# Nanobody design against ribonuclease VapC

Target, ribonuclease VapC from Chloroflexota: MKSLLDTDTCVFWLRGSASVRNHLEAVDLESVAVSVVTLAELRYGADCSTCPEDNHQAIDNFVNGITILDTDSEVARSFGEIKARLRKEGKLIEDFDLLIAATAQVHNLCLVTNNVKHFNRIDDLRLENWVTK

Starting nanobody (both chains numbered sequentially): QVKLEESGGGLVQAGRSLRLSCAASEHTSGVIRMGWFRQAPGKERESVAVISLGRGTTSYADSVKGRFTISRDNAKKTLYLQMNSLKPEDTAVYYCAANVAFRDEFDSWGQGTQVTVSS

The two are predicted to dock like this:
Amino acid sequence: MKSLLDTDTCVFWLRGSASVRNHLEAVDLESVAVSVVTLAELRYGADCSTCPEDNHQAIDNFVNGITILDTDSEVARSFGEIKARLRKEGKLIEDFDLLIAATAQVHNLCLVTNNVKHFNRIDDLRLENWVTK
Amino acid sequence: QVKLEESGGGLVQAGRSLRLSCAASEHTSGVIRMGWFRQAPGKERESVAVISLGRGTTSYADSVKGRFTISRDNAKKTLYLQMNSLKPEDTAVYYCAANVAFRDEFDSWGQGTQVTVSS
């Protein structure tokens, strides 16, 4: 397992981004994961839409074959460490983003995001952007 | 943006049939619904038929139920509208439209094709 897709990358894929699709097709699906936090954000987005059932089905099809990583005790510890450091430096980001970053660190994964400026605040976090090309 | 191209419109006698086609570009991978809409002279654009691509469910305007059938050929990426028992009030420009996931409205539209039903 090599890559953790954040929420914005998943939305680009769901909306039909050729760039994200091409990257995903070039890797083994067993090497790709999403956080349960990302899944929660996608489910919320589907329930806010005018066609929830269609969007939920799109999410189901997307995550089929992709590993979903839970927020466990190790992720919680990493979250606290990252958040405390960023608070001290005046560089806080949103808690859901911190949980996603902590999940990537605990599992030694590269975080795939289009929001590189956001996540660059976290030292030792490997980042890729599949949207730019 | 999904590129859509309608065909199959024309002049037809009341009681006869027409089949409209809508070819979609290779950029359909995010589309969750497709539909046919129509606009008669002096009227607002109205929904005619909608199909969910993932769920396969369909919906129709009351005025066309039992006469029109929406379908899709996934292999050819083509949307169809079979229009049977045509009436003069079906005269309109017919538009193909697509709705992409996590967008709340049909935001991709074809150029339209004229259907004229004569008495």

All structures and binding effects here are computed predictions, not measurements.

## R55E + V100A

Binder R55 in CDR2 salt-bridges target D54 and rests against E53, while binder V100 in CDR3 contacts target R15. With both swaps logged, predicted affinity worsens.

A100 still reaches target R15, but E55 loses the bridge and puts a negative charge near target E53. Repulsion is the likely cost, though the smaller alanine may contribute.

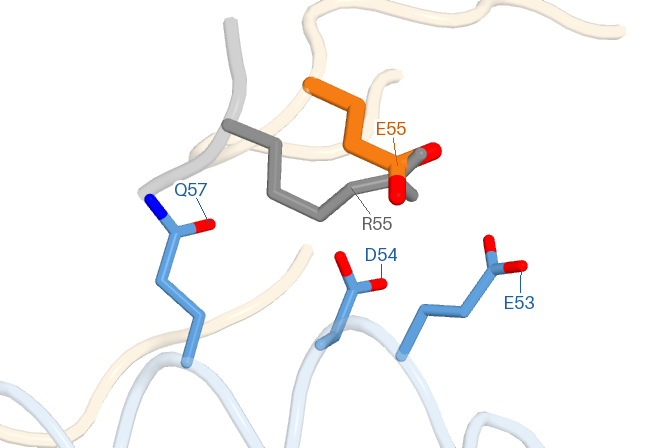
R55E beside target E53, D54 and Q57, with the old side chain gray, the new one orange and target residues blue. Here and below, any dashes link polar atoms that lie close in one sampled model; the text counts only contacts that most of the models share.

## N99W + F102L

In CDR3, N99 grazes target C51. F102 nestles among target L14, L42, G45, A46, N55 and I59, its backbone hydrogen-bonding to R15 and N55. Scoring this candidate suggests poorer binding.

W99 lies against target T50 and C51, and binder R33 gains a salt bridge to target D54. L102 keeps the backbone bonds but otherwise contacts only target V11 and N55. Leucine probably underfills a pocket suited to a ring.

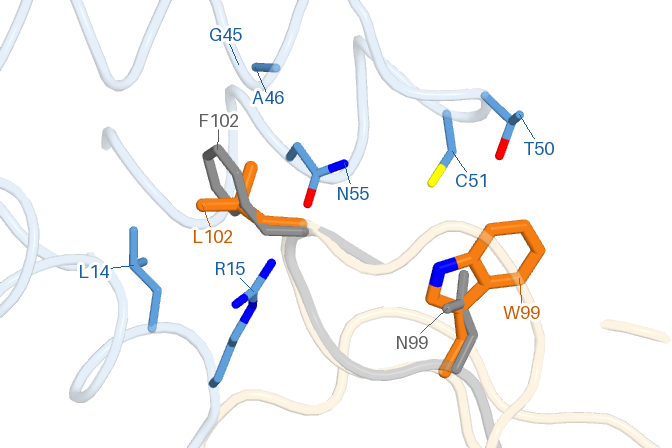
N99W + F102L with target L14, R15, G45, A46, T50, C51 and N55.

## R33L + G54L

Binder R33 in CDR1 lies along target C51 and D54, and binder G54 in CDR2 skims target Q57. This variant shows a large loss in predicted affinity.

The complex cannot be modelled reliably, so new contacts are unknown. Removing a positive charge beside target D54 is a plausible cause, but the swaps are not separated.

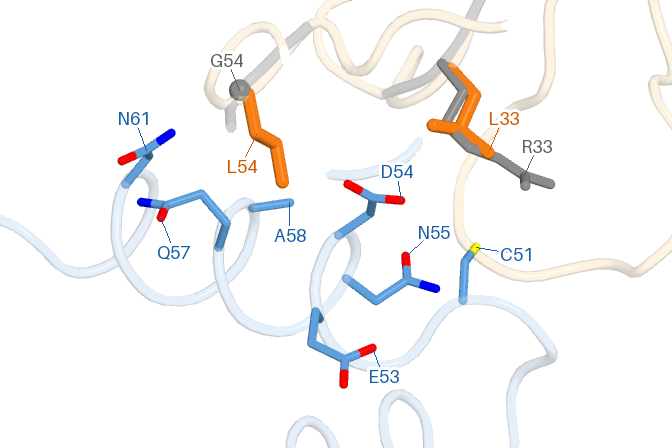
R33L + G54L laid onto the parent's pose, near target C51, D54, Q57 and A58.

## S29L + I32F

In CDR1, S29 hydrogen-bonds to target R21 and I32 leans on target D54. The candidate logs a sharp drop in predicted affinity.

No dependable binding arrangement emerges. Leucine cannot make the serine's side-chain bond, and phenylalanine may crowd target D54, but neither explanation is established.

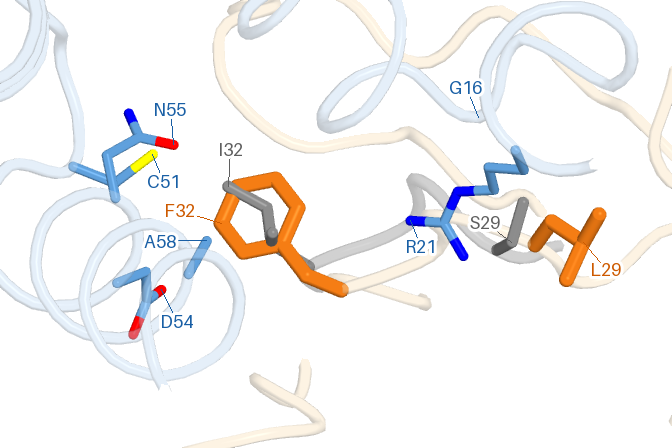
S29L + I32F near target G16, R21, D54 and N55.

## N99Q + F102Y

Binder N99 sits at the edge of target C51, and binder F102 fills the pocket around target L14 and G45. Scoring suggests essentially unchanged binding.

Q99 only brushes target T50 and C51. Y102 stays in the pocket and adds a hydrogen bond to the backbone of target L42, while losing A46 and I59. These changes may offset each other. The starting design remains the parent.

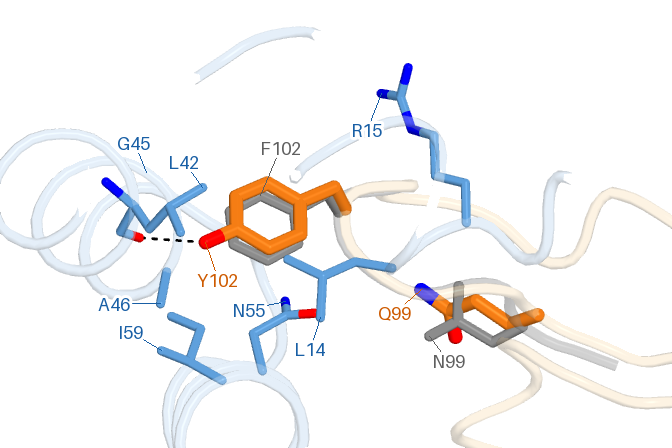
N99Q + F102Y with target L14, R15, L42, G45, A46, N55 and I59.

## S29T + G30F

Binder S29 bonds to target R21, and neighbouring G30 lightly touches target L14, R15 and G16. The variant scores as a large loss in predicted affinity.

F30 meets target W13, L14 and F62, and binder H27 and D104 gain hydrogen bonds to target R21 and T50. However, T29 has no lasting contact and binder F102 leaves target L42. Accommodating a ring at position 30 may displace the loops at a cost the new contacts cannot repay.

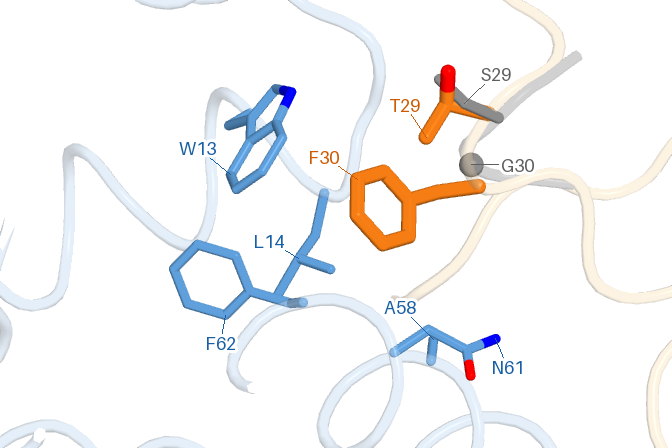
S29T + G30F near target W13, L14 and F62, with the old binder laid onto the new pose.

## R55Y + F102D

Binder R55 pairs with target D54, and binder F102 occupies the pocket lined by target L14, L42 and I59. Once these swaps are logged, predicted affinity is much worse.

The model finds no trustworthy placement. Burying aspartate in a largely nonpolar pocket should be costly, and tyrosine cannot replace the salt bridge.

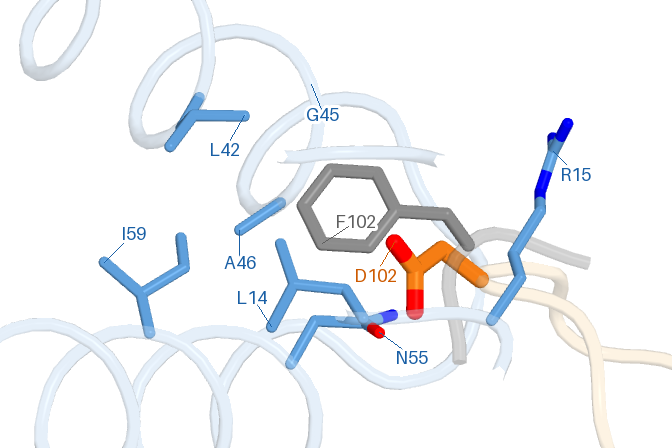
F102D laid onto the parent's pose, among target L14, L42, G45, A46 and I59.

## S29R + R33H

Binder S29 contacts target R21, and binder R33 contacts target C51 and D54. Scoring the pair suggests far poorer binding.

The binder's position is uncertain. R29 could repel target R21, while the shorter, mostly neutral histidine is probably a poor substitute for arginine beside target D54.

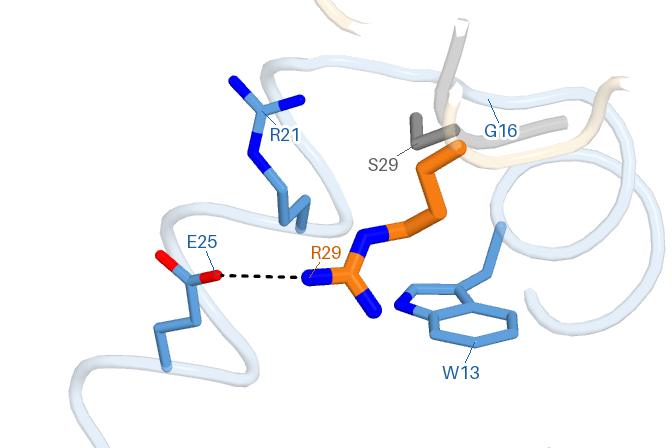
S29R near target W13, G16, R21 and E25.

## S52D + A101I

S52 in CDR2 hydrogen-bonds to target D54, and A101 in CDR3 rests on target L14. For this variant, computed affinity falls steeply.

There is no credible complex to inspect. D52 would face another carboxylate, and branched isoleucine may not fit where alanine does.

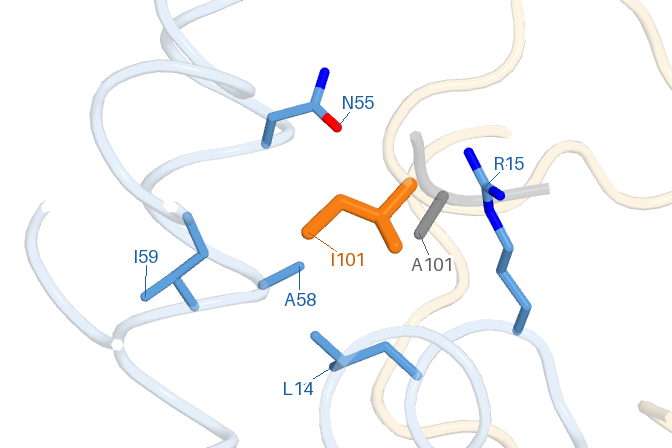
A101I near target L14, R15, N55, A58 and I59.

## G30A + R55K

Binder G30 skims target L14, R15 and G16, while binder R55 bridges to target D54. The swaps are logged with predicted affinity roughly maintained.

A30 makes similarly faint contacts, now including target R21, and K55 bridges to target E53 instead. A small residue at 30 and a positive charge at 55 seem sufficient. The parent is unchanged.

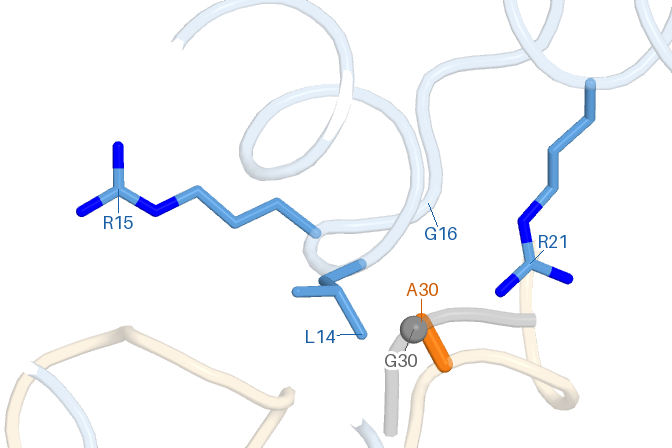
G30A beside target L14, R15, G16 and R21.

## I32Y + R33W

Binder I32 and R33 both lie against target D54, with R33 also reaching C51. Scoring points to much weaker binding.

The candidate has no well-defined docking position. Adjacent large rings may overcrowd this spot, and the charge that complements target D54 is gone.

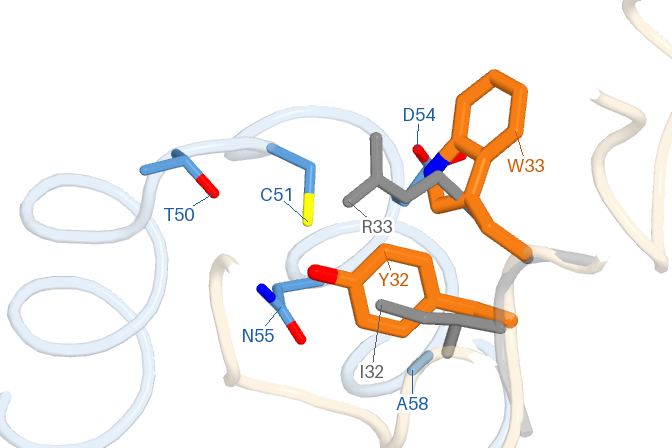
I32Y + R33W laid onto the parent's pose, near target T50, C51, D54 and N55.

## S29Y + R103D

Binder S29 hydrogen-bonds to target R21. In CDR3, R103 sits close to the like charge of target R15. This variant shows a gain in predicted affinity.

Y29 spreads over target G16, A18 and R21, and D103 salt-bridges target R15, although binder F102 loses target L42. Turning repulsion into attraction plausibly helps, as may the broader tyrosine surface. Both swaps enter the parent.

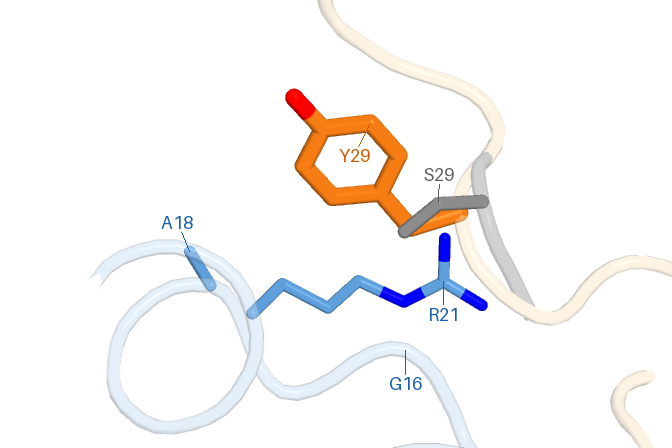
S29Y against target G16, A18 and R21.

## G30K + S52H

Binder G30 lightly contacts target L14, R15, G16 and R21, and binder S52 bonds to target D54. The candidate logs a severe decline in predicted affinity.

No reliable structure results. Lysine would bring bulk and positive charge near the target's arginines, and histidine may be too large to reproduce the serine's bond.

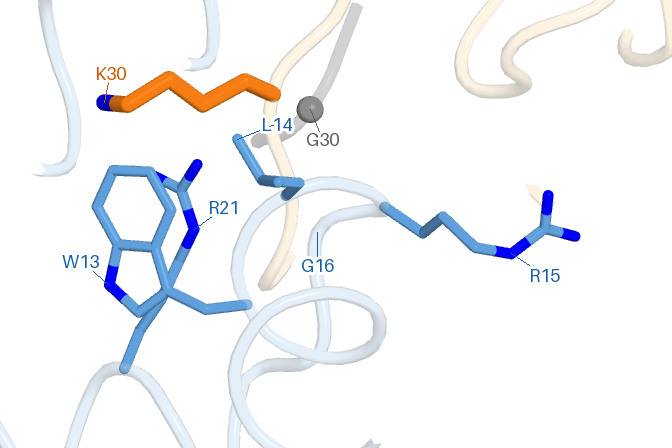
G30K laid onto the parent's pose, near target L14, R15, G16 and R21.

## Y29S + R33N

Binder Y29 covers target G16, A18 and R21, while binder R33 meets target C51 and D54. Scoring suggests far weaker binding.

The binding mode is unresolved. Serine at 29 was compatible with a defined complex in the starting design, so suspicion falls mainly on losing R33.

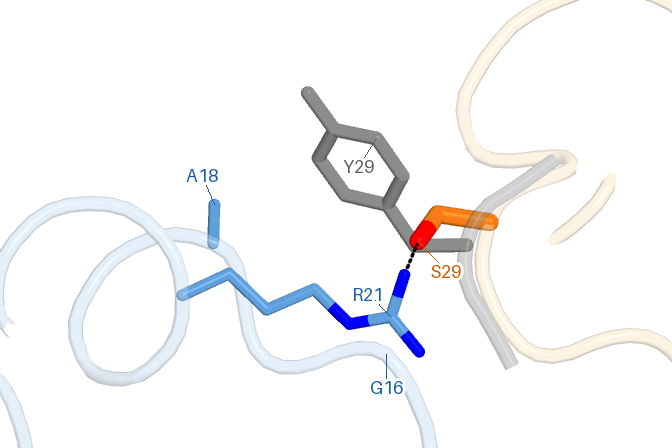
Y29S near target G16, A18 and R21.

## N99L + D107N

In CDR3, N99 grazes target C51 and D107 makes no persistent contact. The variant scores as a gain in predicted affinity.

L99 still only grazes target C51, and N107 stays off the target. Binder R33 gains a salt bridge to target D54, but Y29 loses target A18, A101 loses target L14, and F102 loses its backbone bond to target R15. The contacts do not clearly explain the gain, which may be indirect. Both swaps carry forward.

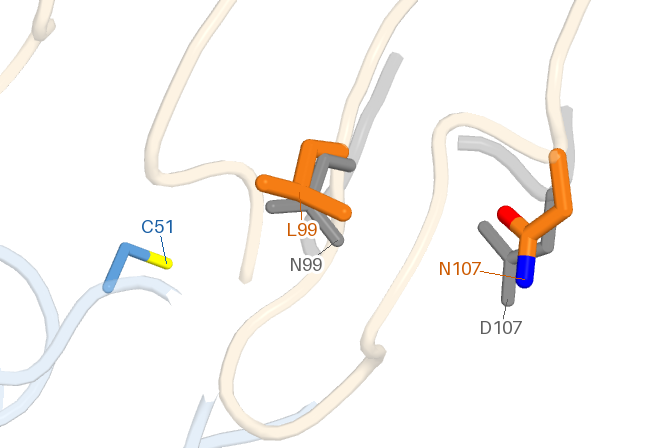
N99L + D107N with target C51.

## Y29S + A101S

Binder Y29 rests on target G16 and R21, and the backbone of binder A101 bonds to target R15. With these swaps logged, predicted affinity worsens.

S29 retains only target R21. S101 keeps the backbone bond, touches target L14 and hydrogen-bonds to its backbone, while binder F102 loses target I59. The reduced coverage at 29 and in the pocket may outweigh the added bond.

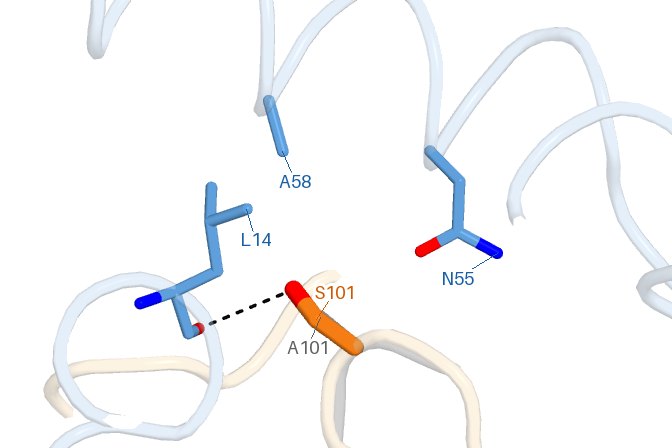
A101S beside target L14, N55 and A58.

## G54L + F102Y

Binder G54 skims target Q57. Binder F102 contacts target L14, G45, A46, N55 and I59. Scoring this pair suggests better binding.

L54 settles against target Q57 and A58. Y102 keeps target L14, G45 and the backbone bond to N55, and hydrogen-bonds to the backbone of L42. Binder A101 regains target L14, and binder D104 bonds to the backbone of target T50.

F102Y was neutral alongside N99Q, so the leucine's added surface may matter, though the parent differs. Its fit here also points to R33L as the problem in R33L + G54L. Both swaps join the parent.

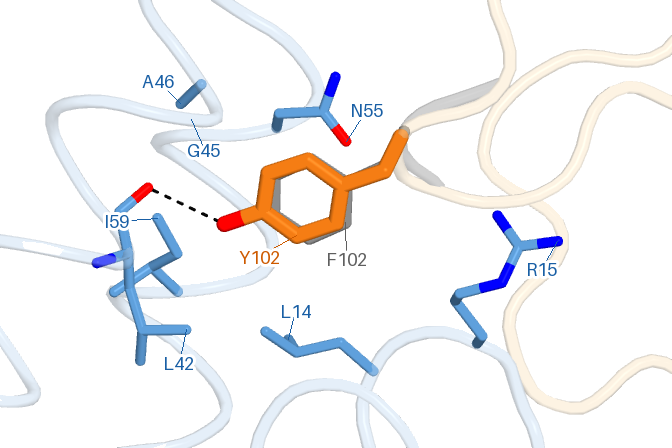
F102Y among target L14, R15, L42, G45, A46, N55 and I59.

## I32M + R33G

Binder I32 leans on target D54, while binder R33 salt-bridges it and contacts target C51. This variant shows a large loss in predicted affinity.

M32 reaches target D54 and N55, but G33 makes no stable contact. Binder L54 and R55 lose target Q57, and D104 loses its backbone bond to target T50. R33 probably steadies this side of the interface.

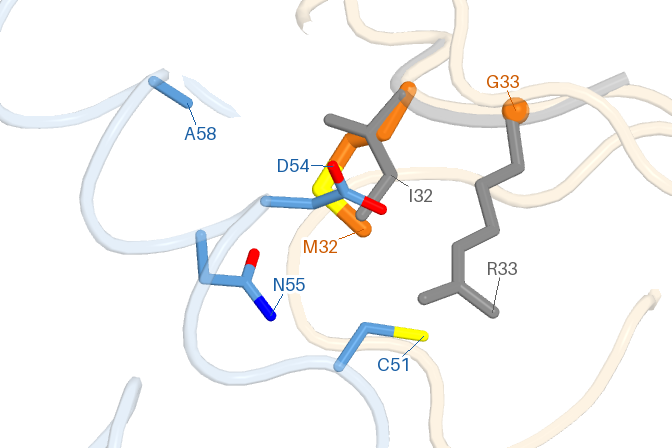
I32M + R33G near target C51, D54, N55 and A58.

## What the predictions favor

The best design carries S29Y + G54L + N99L + F102Y + R103D + D107N. It has a confidently modelled interface and is predicted to bind far better than the start.

Final sequence: QVKLEESGGGLVQAGRSLRLSCAASEHTYGVIRMGWFRQAPGKERESVAVISLLRGTTSYADSVKGRFTISRDNAKKTLYLQMNSLKPEDTAVYYCAALVAYDDEFNSWGQGTQVTVSS

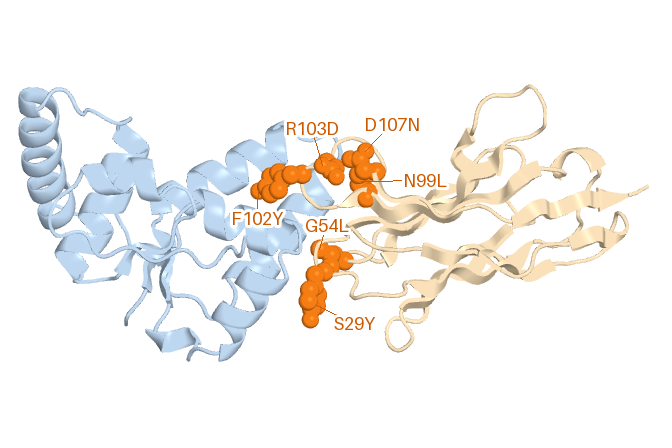
The final complex, with the target pale blue, the binder pale orange and side chains that differ from the start as orange spheres.

The predictions favor positive charge facing target E53 and D54. Every candidate replacing binder R33 fares far worse, although each includes a second swap. Binder position 55 accepts arginine or lysine, and I32 and the hydrogen-bonding S52 complete the contacts around target D54. Across from target R15, the favored charge is negative, supplied by binder D103.

The pocket around target L14 and G45 favors an aromatic residue at binder 102, with tyrosine able to bond to the backbone of target L42. Binder Y29 covers target G16 and R21, binder L54 covers target Q57 and A58, and binder D104 holds target T50. Binder L99 and N107 accompany a predicted gain without an evident direct role.

Because the swaps come in pairs, individual effects remain inferences. The predictions favor keeping binder 30 and 101 small, and they argue against large rings at 32 and 33, acids at 52 or 55, and leucine or aspartate at 102.